Mutating a nanobody against a SnoaL-like protein

The target is a SnoaL-like domain-containing protein from Actinomycetes, and its sequence here may cover just one domain: MTSDFVQNEAPAEAIRSLIARIAHAADEADVVTYSQLYTEDAVWEMTGSRPQLNSGLAEIQAATRARRASGTSGPGTETRHLASCIDVTVDSPAEARAESSWQFYSDTTTAPRLTTIGRYHDRFRRVDGRWLLAHRTITIG

The site spans strands, loops and a helical stretch. The binder is a 115-residue nanobody that starts as: QLQLVESGGGLVQAGGSMRLSCAASRNIEFHYMGWHRQAPGKQRELVAKIFGEITDYADSVKGRFTISRDNTKNTVYLQMNSLKVEDTAVYYCAAEKQFDFRPYWGQGTQVTVSS

Structure prediction before any mutation:
Amino acid sequence: MTSDFVQNEAPAEAIRSLIARIAHAADEADVVTYSQLYTEDAVWEMTGSRPQLNSGLAEIQAATRARRASGTSGPGTETRHLASCIDVTVDSPAEARAESSWQFYSDTTTAPRLTTIGRYHDRFRRVDGRWLLAHRTITIG
Amino acid sequence: QLQLVESGGGLVQAGGSMRLSCAASRNIEFHYMGWHRQAPGKQRELVAKIFGEITDYADSVKGRFTISRDNTKNTVYLQMNSLKVEDTAVYYCAAEKQFDFRPYWGQGTQVTVSS
């Protein structure tokens, strides 16, 4: 009982920390550092009114570079991703899921403005002893 | 800051053609780009929008206007054919960033269609 509880909490804590690290990296890290938080075959997608699908690390990196270049997010853009209300489910020693809320702010050093509220629907995989984001689906609202 | 500068407006005879350009100060690949117009005494209205290869048009301009983009030049275009006097307006370029639904606007360019 205690051993099972500790085992389940350790992965869940690692996944909560990973979600936070991804949010920080999205705003502050270079593209290589950000992309290292994903599995090689990861999928990043937005659904609904603003659809986008990036399959595999190369496409995720390309989209991230474009977001940097456009001023959408990243270093120097004065943006902030906040993840909250994080509900983690550990399915096995190597697979987990999370549902969380995200808030996106712009103009963070002058007149901070909440621009978007949405949800993350995440799947994680443990690879070589590390938890990585394997699939992120983003919904708005 | 993203800035948008429209050009290409002016005076044109009814039935003629004109091409508007909107130069963006930054990459626009994942922005939702569009053209709006405002005639005197009227509200600003959507004319055309583009994201990726997907386009949409106001009913009043379908078949006559074409929106396009060149990401290598960070530019959006509005080709206006078969112009009518009722197309007279200030035309504004608009952009919405991927994670921001509030539009960024250009200063506008006047299009005047004379009969």
């Amino acid at each position: 009982m205690t051993s099972d509880f500790v085992q389940n909490e350790a992965p869940a804590e690692a996944i909560r920390s990973l979600i936070a690290r991804i949010a920080h990296a999205a705003d502050e890290a270079d593209v290589v550092t950000y992309s290292q938080l994903y599995t090689e075959d990861a999928v990043w997608e937005m659904t609904g009114s603003r659809p986008q699908l990036n399959s595999g690390l190369a496409e995720i990196q390309a989209a991230t570079r474009a977001r940097r270049a456009s001023g959408t997010s990243g270093p120097g853009t004065e943006t902030r991703h906040l993840a909250s209300c994080i509900d983690v489910t550990v399915d096995s020693p190597a697979e987990a899921r999370a549902e969380s809320s995200w808030q996106f702010y712009s103009d963070t050093t002058t007149a901070p403005r909440l621009t978007t509220i949405g949800r993350y629907h995440d799947r994680f995989r443990r690879v070589d002893g590390r938890w990585l984001l394997a699939h992120r689906t983003i919904t708005i609202g | 800051q993203l800035q948008l500068v429209e050009s290409g407006g002016g005076l044109v005879q009814a039935g003629g053609s004109m091409r508007l350009s909107c130069a963006a100060s930054r990459n626009i690949e994942f922005h939702y780009m569009g053209w709006h117009r405002q005639a005197p005494g009227k509200q600003r209205e959507l004319v055309a929008k583009i994201f990726g290869e997907i386009t949409d048009y106001a009913d009043s301009v379908k078949g006559r206007f074409t929106i396009s983009r060149d990401n290598t030049k960070n530019t959006v275009y509005l080709q206006m054919n078969s112009l009518k006097v009722e197309d007279t307006a200030v035309y504004y370029c608009a952009a919405e960033k991927q994670f921001d639904f509030r539009p960024y606007w250009g200063q506008g360019t006047q299009v005047t269609v004379s009969s």

The site includes strand residues Met46, Gln52, Trp102, Phe104 and Arg113, loop residues Arg50 and Pro51, and helix residues from Ala63 to Ser70. Numbering is sequential along each chain, not an antibody scheme. All structures and changes in binding are computed, not measured. Each variant is made from the template, the best nanobody so far.

1. Binder Tyr32, in CDR1, lies against target Arg50. Does Tyr32Glu leave binding increased, decreased or unchanged? Prediction: Increased. Glu32 keeps the contact and adds a salt bridge, while binder Phe51 and Ile54 settle against the same target loop. Pairing an acid with the arginine probably explains the gain. This variant becomes the template.

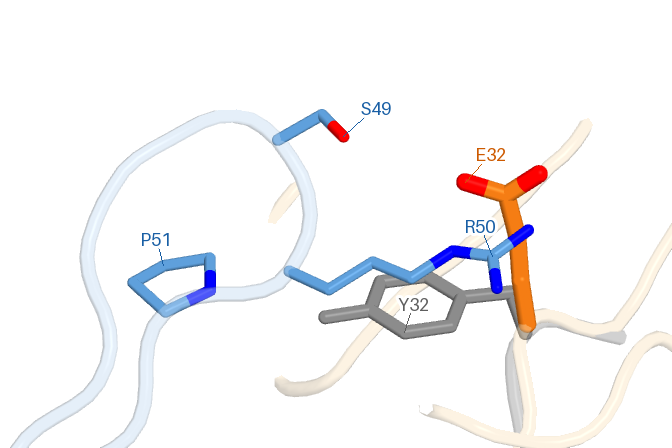
Tyr32Glu beside target Ser49, Arg50 and Pro51, with the old side chain gray, the new one orange and target residues blue. Only one of the repeated predictions is pictured each time, with dashes for its possible hydrogen bonds; the description keeps to bonds found in a majority of the models.

2. Binder Asn27, in CDR1, rests on target Ala69 and Ser70. Should I expect Asn27Pro to leave binding intact, or change it? Prediction: Leave it about intact. Proline touches the same residues, which suggests that the amide contributes little here. The template stays as it is.

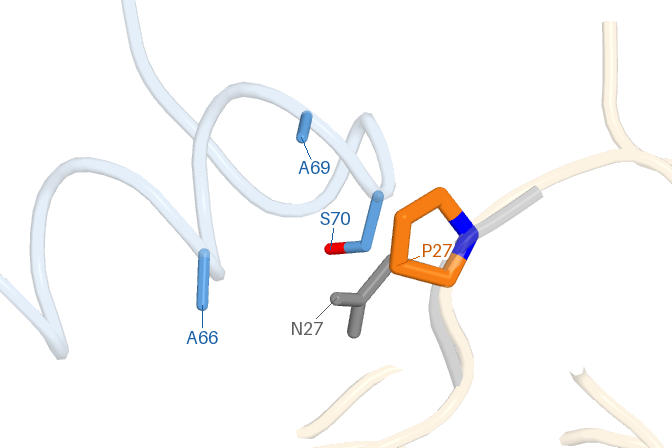
Asn27Pro near target Ala66, Ala69 and Ser70.

3. In CDR1, Asn27 meets target Ala69 and Ser70, binder Glu29 grazes target Ala66, and binder Phe30 covers target Gln52, Ala63 and Ala66. Is Asn27Pro+Glu29Tyr+Phe30Tyr likely to harm binding? Prediction: No, it is likely beneficial. Tyr29 lies against target Ala66, and Tyr30 keeps the old ring's contacts while hydrogen bonding to target Gln52. Since Asn27Pro alone is neutral, the tyrosines are the likelier cause, though their shares cannot be separated. All three mutations enter the template.

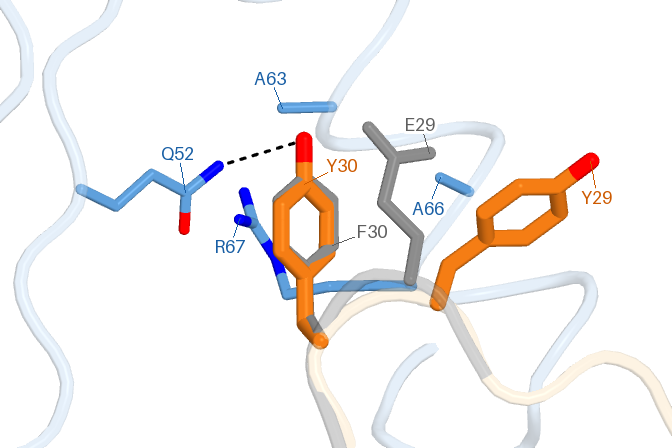
Phe30Tyr and Glu29Tyr with target Gln52, Ala63, Ala66 and Arg67.

4. Binder Gln98, in CDR3, touches target Met46 and hydrogen bonds to target Gln52 and, through its own backbone, to target Arg50. What consequence does Gln98Leu have? Prediction: Binding becomes weaker. Leucine keeps the backbone bond and fits among target Met46, Arg50, Gln52 and Arg67, but neither it nor binder Tyr30 hydrogen bonds to Gln52. Added packing apparently cannot replace those polar links. The template keeps Gln98.

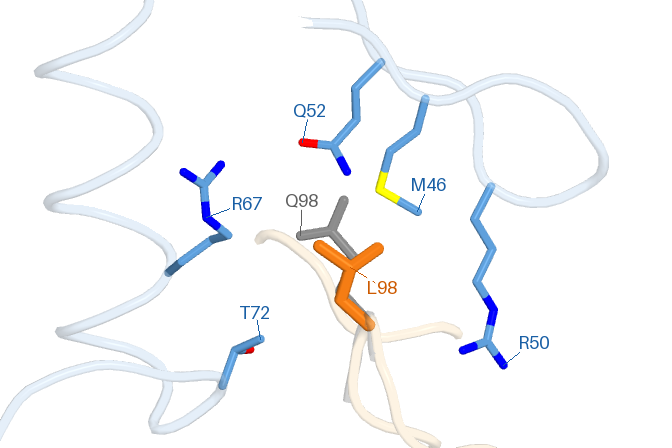
Gln98Leu among target Met46, Arg50, Gln52 and Arg67.

5. Binder Phe51, in CDR2, leans on target Arg50 and Pro51. Does Phe51Asp increase binding, decrease it or leave it unchanged? Prediction: It decreases it greatly. The nanobody can no longer be placed reliably on the target. An acid near an arginine may look attractive, but this position seems to need the broad surface of a ring. The variant is dropped.

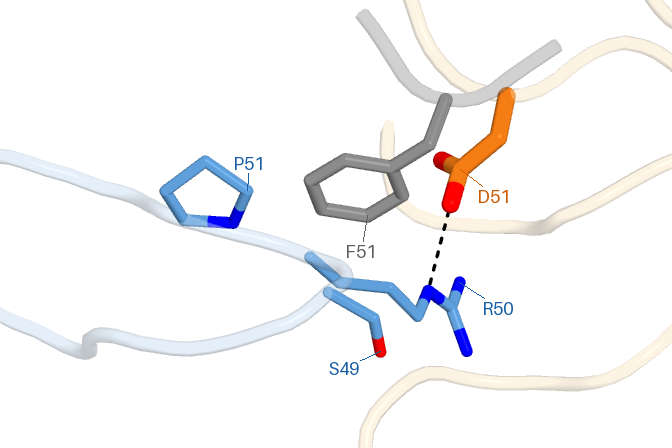
Phe51Asp with target Ser49, Arg50 and Pro51.

6. Binder Asp100, in CDR3, forms a salt bridge with target Arg113, touches target Thr115 and bonds through its backbone to target Arg50. Should I expect Asp100Tyr to preserve binding, or change it? Prediction: Change it, much for the worse. Tyrosine reaches target Thr72, Phe104 and Ser106 and hydrogen bonds to the Thr72 backbone. However, the salt bridge disappears, as do hydrogen bonds from binder Tyr30 and Lys97. The charge pair is probably worth more than the new surface. Asp100 stays.

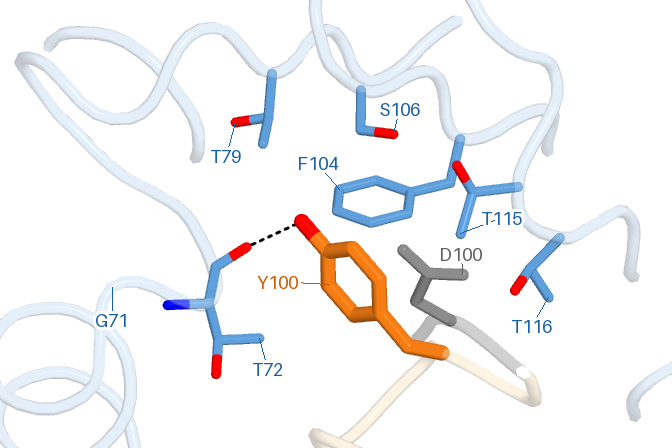
Asp100Tyr among target Thr72, Phe104, Ser106 and Thr115.

7. Binder Pro27 touches target Ala69, Ile54 in CDR2 touches target Pro51, and binder Gln98 bonds to target Gln52. Is Pro27Ile+Ile54Glu+Gln98Leu likely to be harmful? Prediction: Yes, very. Ile27 shifts to target Ser70, Glu54 finds no lasting partner, and the hydrogen bonds to target Gln52 vanish again. The drop exceeds that of Gln98Leu alone, so the other mutations probably add to it, perhaps through lost packing on target Pro51. None is kept.

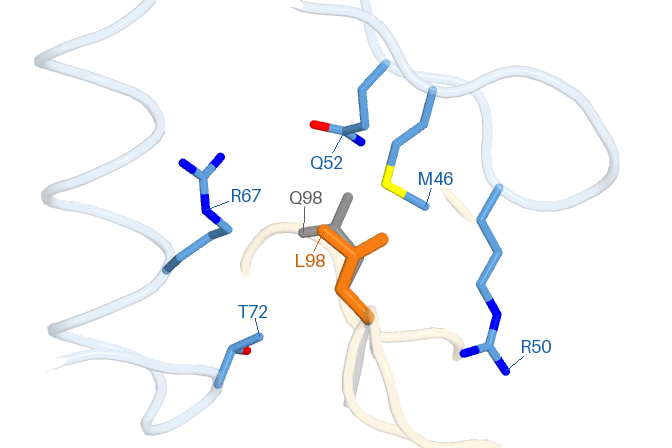
Gln98Leu in this variant, with target Met46, Arg50, Gln52 and Arg67.

8. Binder Phe51 lies on target Arg50 and Pro51, while its neighbor Gly52 makes no steady contact. Lys97, in CDR3, bonds to the backbone of target Gly71 and, through its own backbone, to target Arg50. What does Phe51Tyr+Gly52Asn+Lys97Ala do to binding? Prediction: Binding becomes stronger. Tyr51 retains the ring contacts and adds hydrogen bonds to the backbone of target Arg50 and Pro51. Asn52 only brushes that proline, and Ala97 keeps just the bond to Arg50. The new hydroxyl is a plausible cause, although no mutation is isolated here. This variant becomes the template.

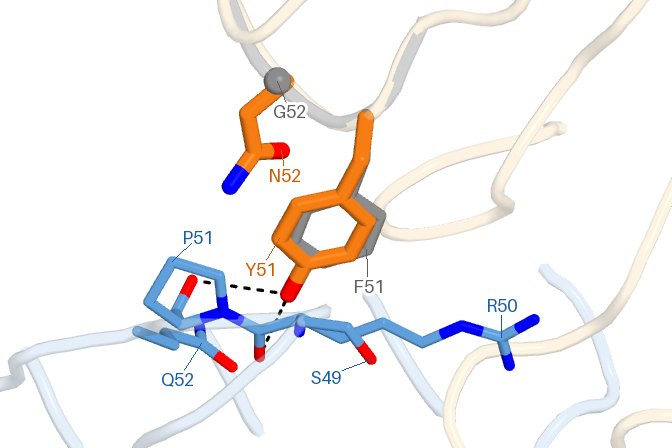
Phe51Tyr and Gly52Asn beside target Ser49, Arg50, Pro51 and Gln52.

9. Binder Tyr51 now both covers and hydrogen bonds to target Arg50 and Pro51. Is binding increased, decreased or unchanged by Tyr51Asn? Prediction: Decreased. Asparagine bonds to the backbone of target Ser49 and still touches Arg50, but loses Pro51. As with aspartate, a small polar group seems a poor substitute for a ring. Tyr51 stays.

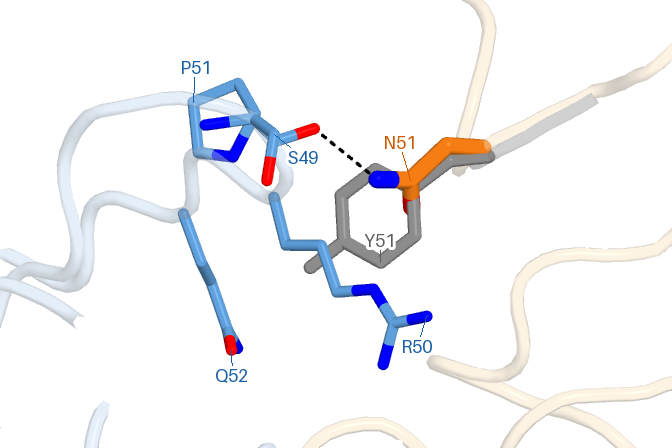
Tyr51Asn beside target Ser49, Arg50 and Pro51.

10. His31, in CDR1, touches target Ser70, and binder Ile54 touches target Pro51. Arg102, in CDR3, pairs with target Asp107 but also sits against the like charge of target Arg113. Should I expect His31Leu+Ile54Glu+Arg102Ser to leave binding intact, or change it? Prediction: Change it, greatly for the worse. No dependable bound arrangement emerges, so contacts cannot assign the blame. Any relief of repulsion is presumably outweighed by losing the salt bridge or the packing. The template is unchanged.

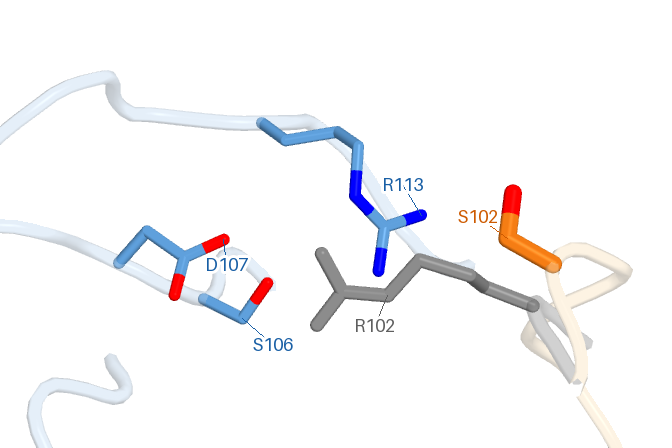
Arg102Ser near target Ser106, Asp107 and Arg113, with the variant laid onto the template's pose.

11. Binder Pro27 rests on target Ala69 and Ser70, the backbone of binder Ala97 bonds to target Arg50, and binder Asp100 pairs with target Arg113. Is Pro27Leu+Ala97Gln+Asp100Thr likely to hurt binding? Prediction: Yes, severely. Leu27 keeps the helix contacts, and Gln97 gains contacts with target Gly71 and Thr72. Thr100 loses the salt bridge, and binder Phe99 loses its backbone bond to target Thr115. The parallel with Asp100Tyr points to the missing charge, without isolating it. The variant is set aside.

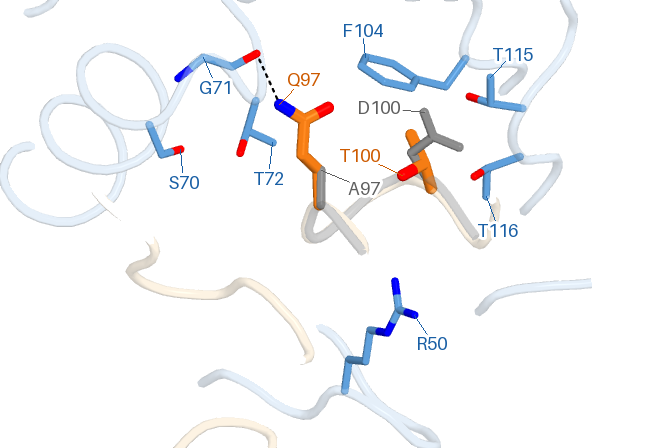
Asp100Thr and Ala97Gln with target Arg50, Gly71, Thr72 and Thr115.

12. Binder His31 sits against target Ser70. What consequence does His31Arg have for binding? Prediction: Binding becomes far weaker. The model gives no trustworthy placement, leaving no new contacts to explain the loss. A long, positive side chain may fit poorly at a site already rich in arginine. His31 stays.

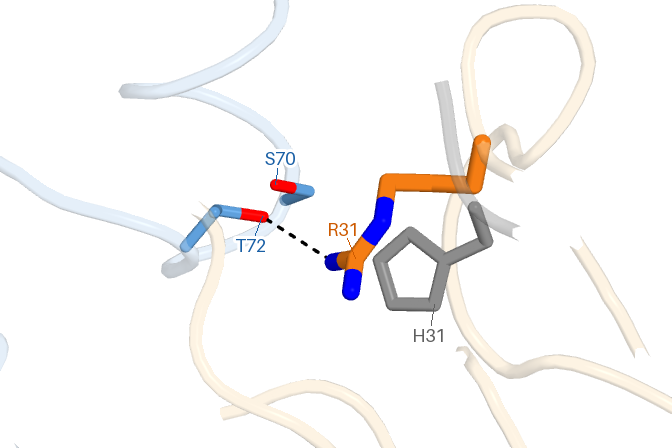
His31Arg near target Ser70 and Thr72.

13. Binder Pro27 meets the target helix, binder Tyr51 holds target Arg50 and Pro51, and binder Gln98 contacts target Met46, Arg50 and Gln52. Does Pro27Asn+Tyr51Asn+Gln98Trp leave binding increased, decreased or unchanged? Prediction: Sharply decreased. The complex cannot be modelled with confidence. Tyr51Asn is already unfavorable alone, and tryptophan may be too bulky for the glutamine's place, though that is conjecture. The template stands.

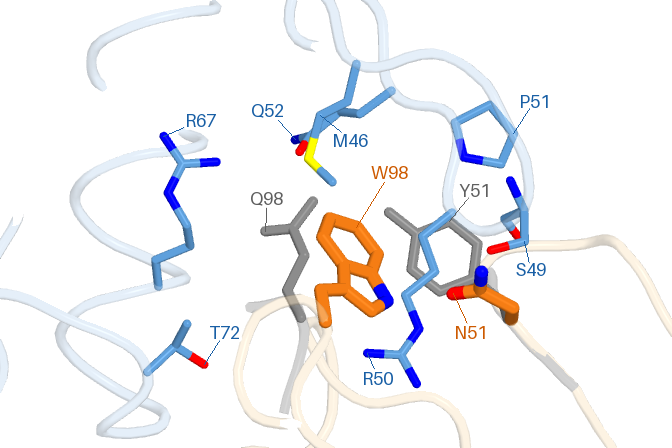
Gln98Trp and Tyr51Asn near target Met46, Arg50, Pro51 and Gln52, with the variant laid onto the template's pose.

14. Binder Phe99, in CDR3, nestles among target Met46, Arg67, Thr72, Trp102 and Phe104, with its backbone bonded to target Thr115 and Thr116. Should I expect Phe99Leu to preserve binding, or change it? Prediction: Change it, for the worse. Leucine keeps the backbone bonds and hydrophobic partners but no longer reaches target Arg67 or Thr72. It probably fills the pocket less completely. Phe99 stays.

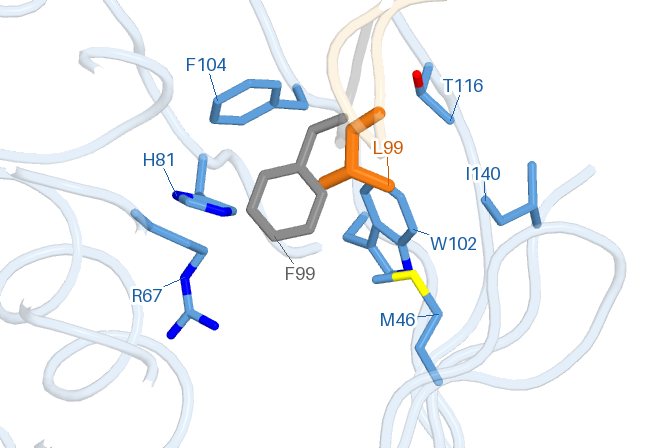
Phe99Leu among target Met46, Arg67, Trp102 and Phe104.

15. Binder Tyr29 lies on target Ala66, binder Tyr30 bonds to target Gln52, and binder Tyr51 bonds to target Arg50 and Pro51. Is Tyr29Glu+Tyr30Phe+Tyr51Asn likely to be harmful? Prediction: Yes, strongly so. Glu29 scarcely reaches the alanine, Phe30 lacks the bond to the glutamine, and Asn51 again bonds to target Ser49 while losing Pro51. The loss exceeds that of Tyr51Asn alone, suggesting that one or both CDR1 tyrosines matter. The variant is not kept.

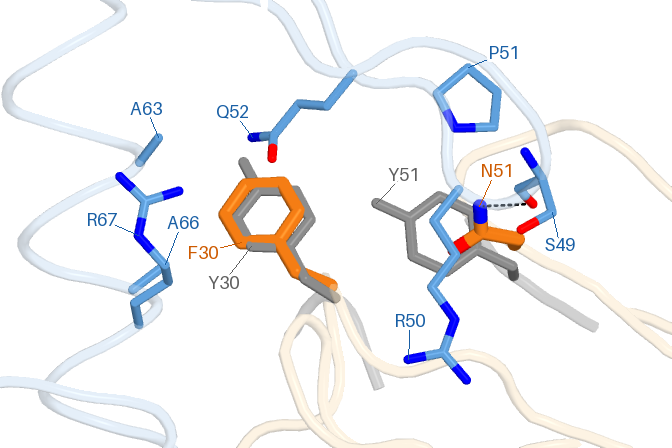
Tyr30Phe and Tyr51Asn with target Ser49, Arg50, Pro51, Gln52 and Ala66.

The best design is variant 8, which differs from the start by Asn27Pro+Glu29Tyr+Phe30Tyr+Tyr32Glu+Phe51Tyr+Gly52Asn+Lys97Ala. It is predicted to bind far better than the starting nanobody, with a confidently modelled interface. Its sequence is: QLQLVESGGGLVQAGGSMRLSCAASRPIYYHEMGWHRQAPGKQRELVAKIYNEITDYADSVKGRFTISRDNTKNTVYLQMNSLKVEDTAVYYCAAEAQFDFRPYWGQGTQVTVSS

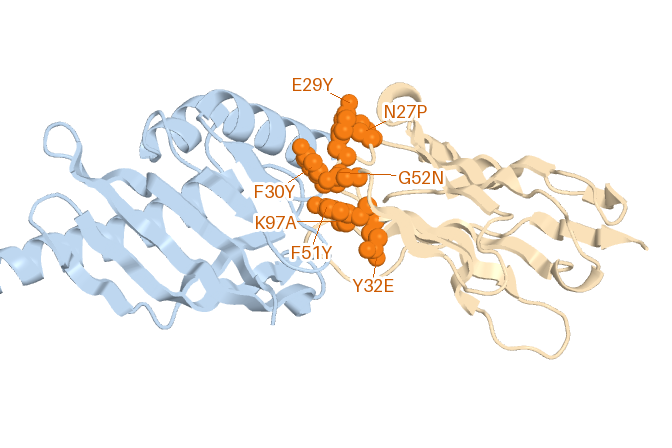
The final complex, with the target pale blue, the binder pale orange and side chains that differ from the start as orange spheres.

What does this target want from a binder? The predictions favor a CDR3 with an aromatic Phe99 in the hydrophobic pocket, a polar Gln98 bonded to target Gln52 and an acidic Asp100 facing target Arg113. Around target Arg50, they favor acids at binder positions 32 and 96, together with a ring at binder position 51, where tyrosine can also bond to the loop's backbone. Along the helix, they favor binder Tyr29 and Tyr30, tested only together, while position 27 accepts asparagine or proline.

The predictions argue against small polar residues at binder position 51, leucine at 98 or 99, arginine at 31 and removal of the acid at 100. Glutamate at 54 is suspect, though it appears only alongside other mutations. Extra packing is not expected to help when it costs an existing salt bridge or hydrogen bond network.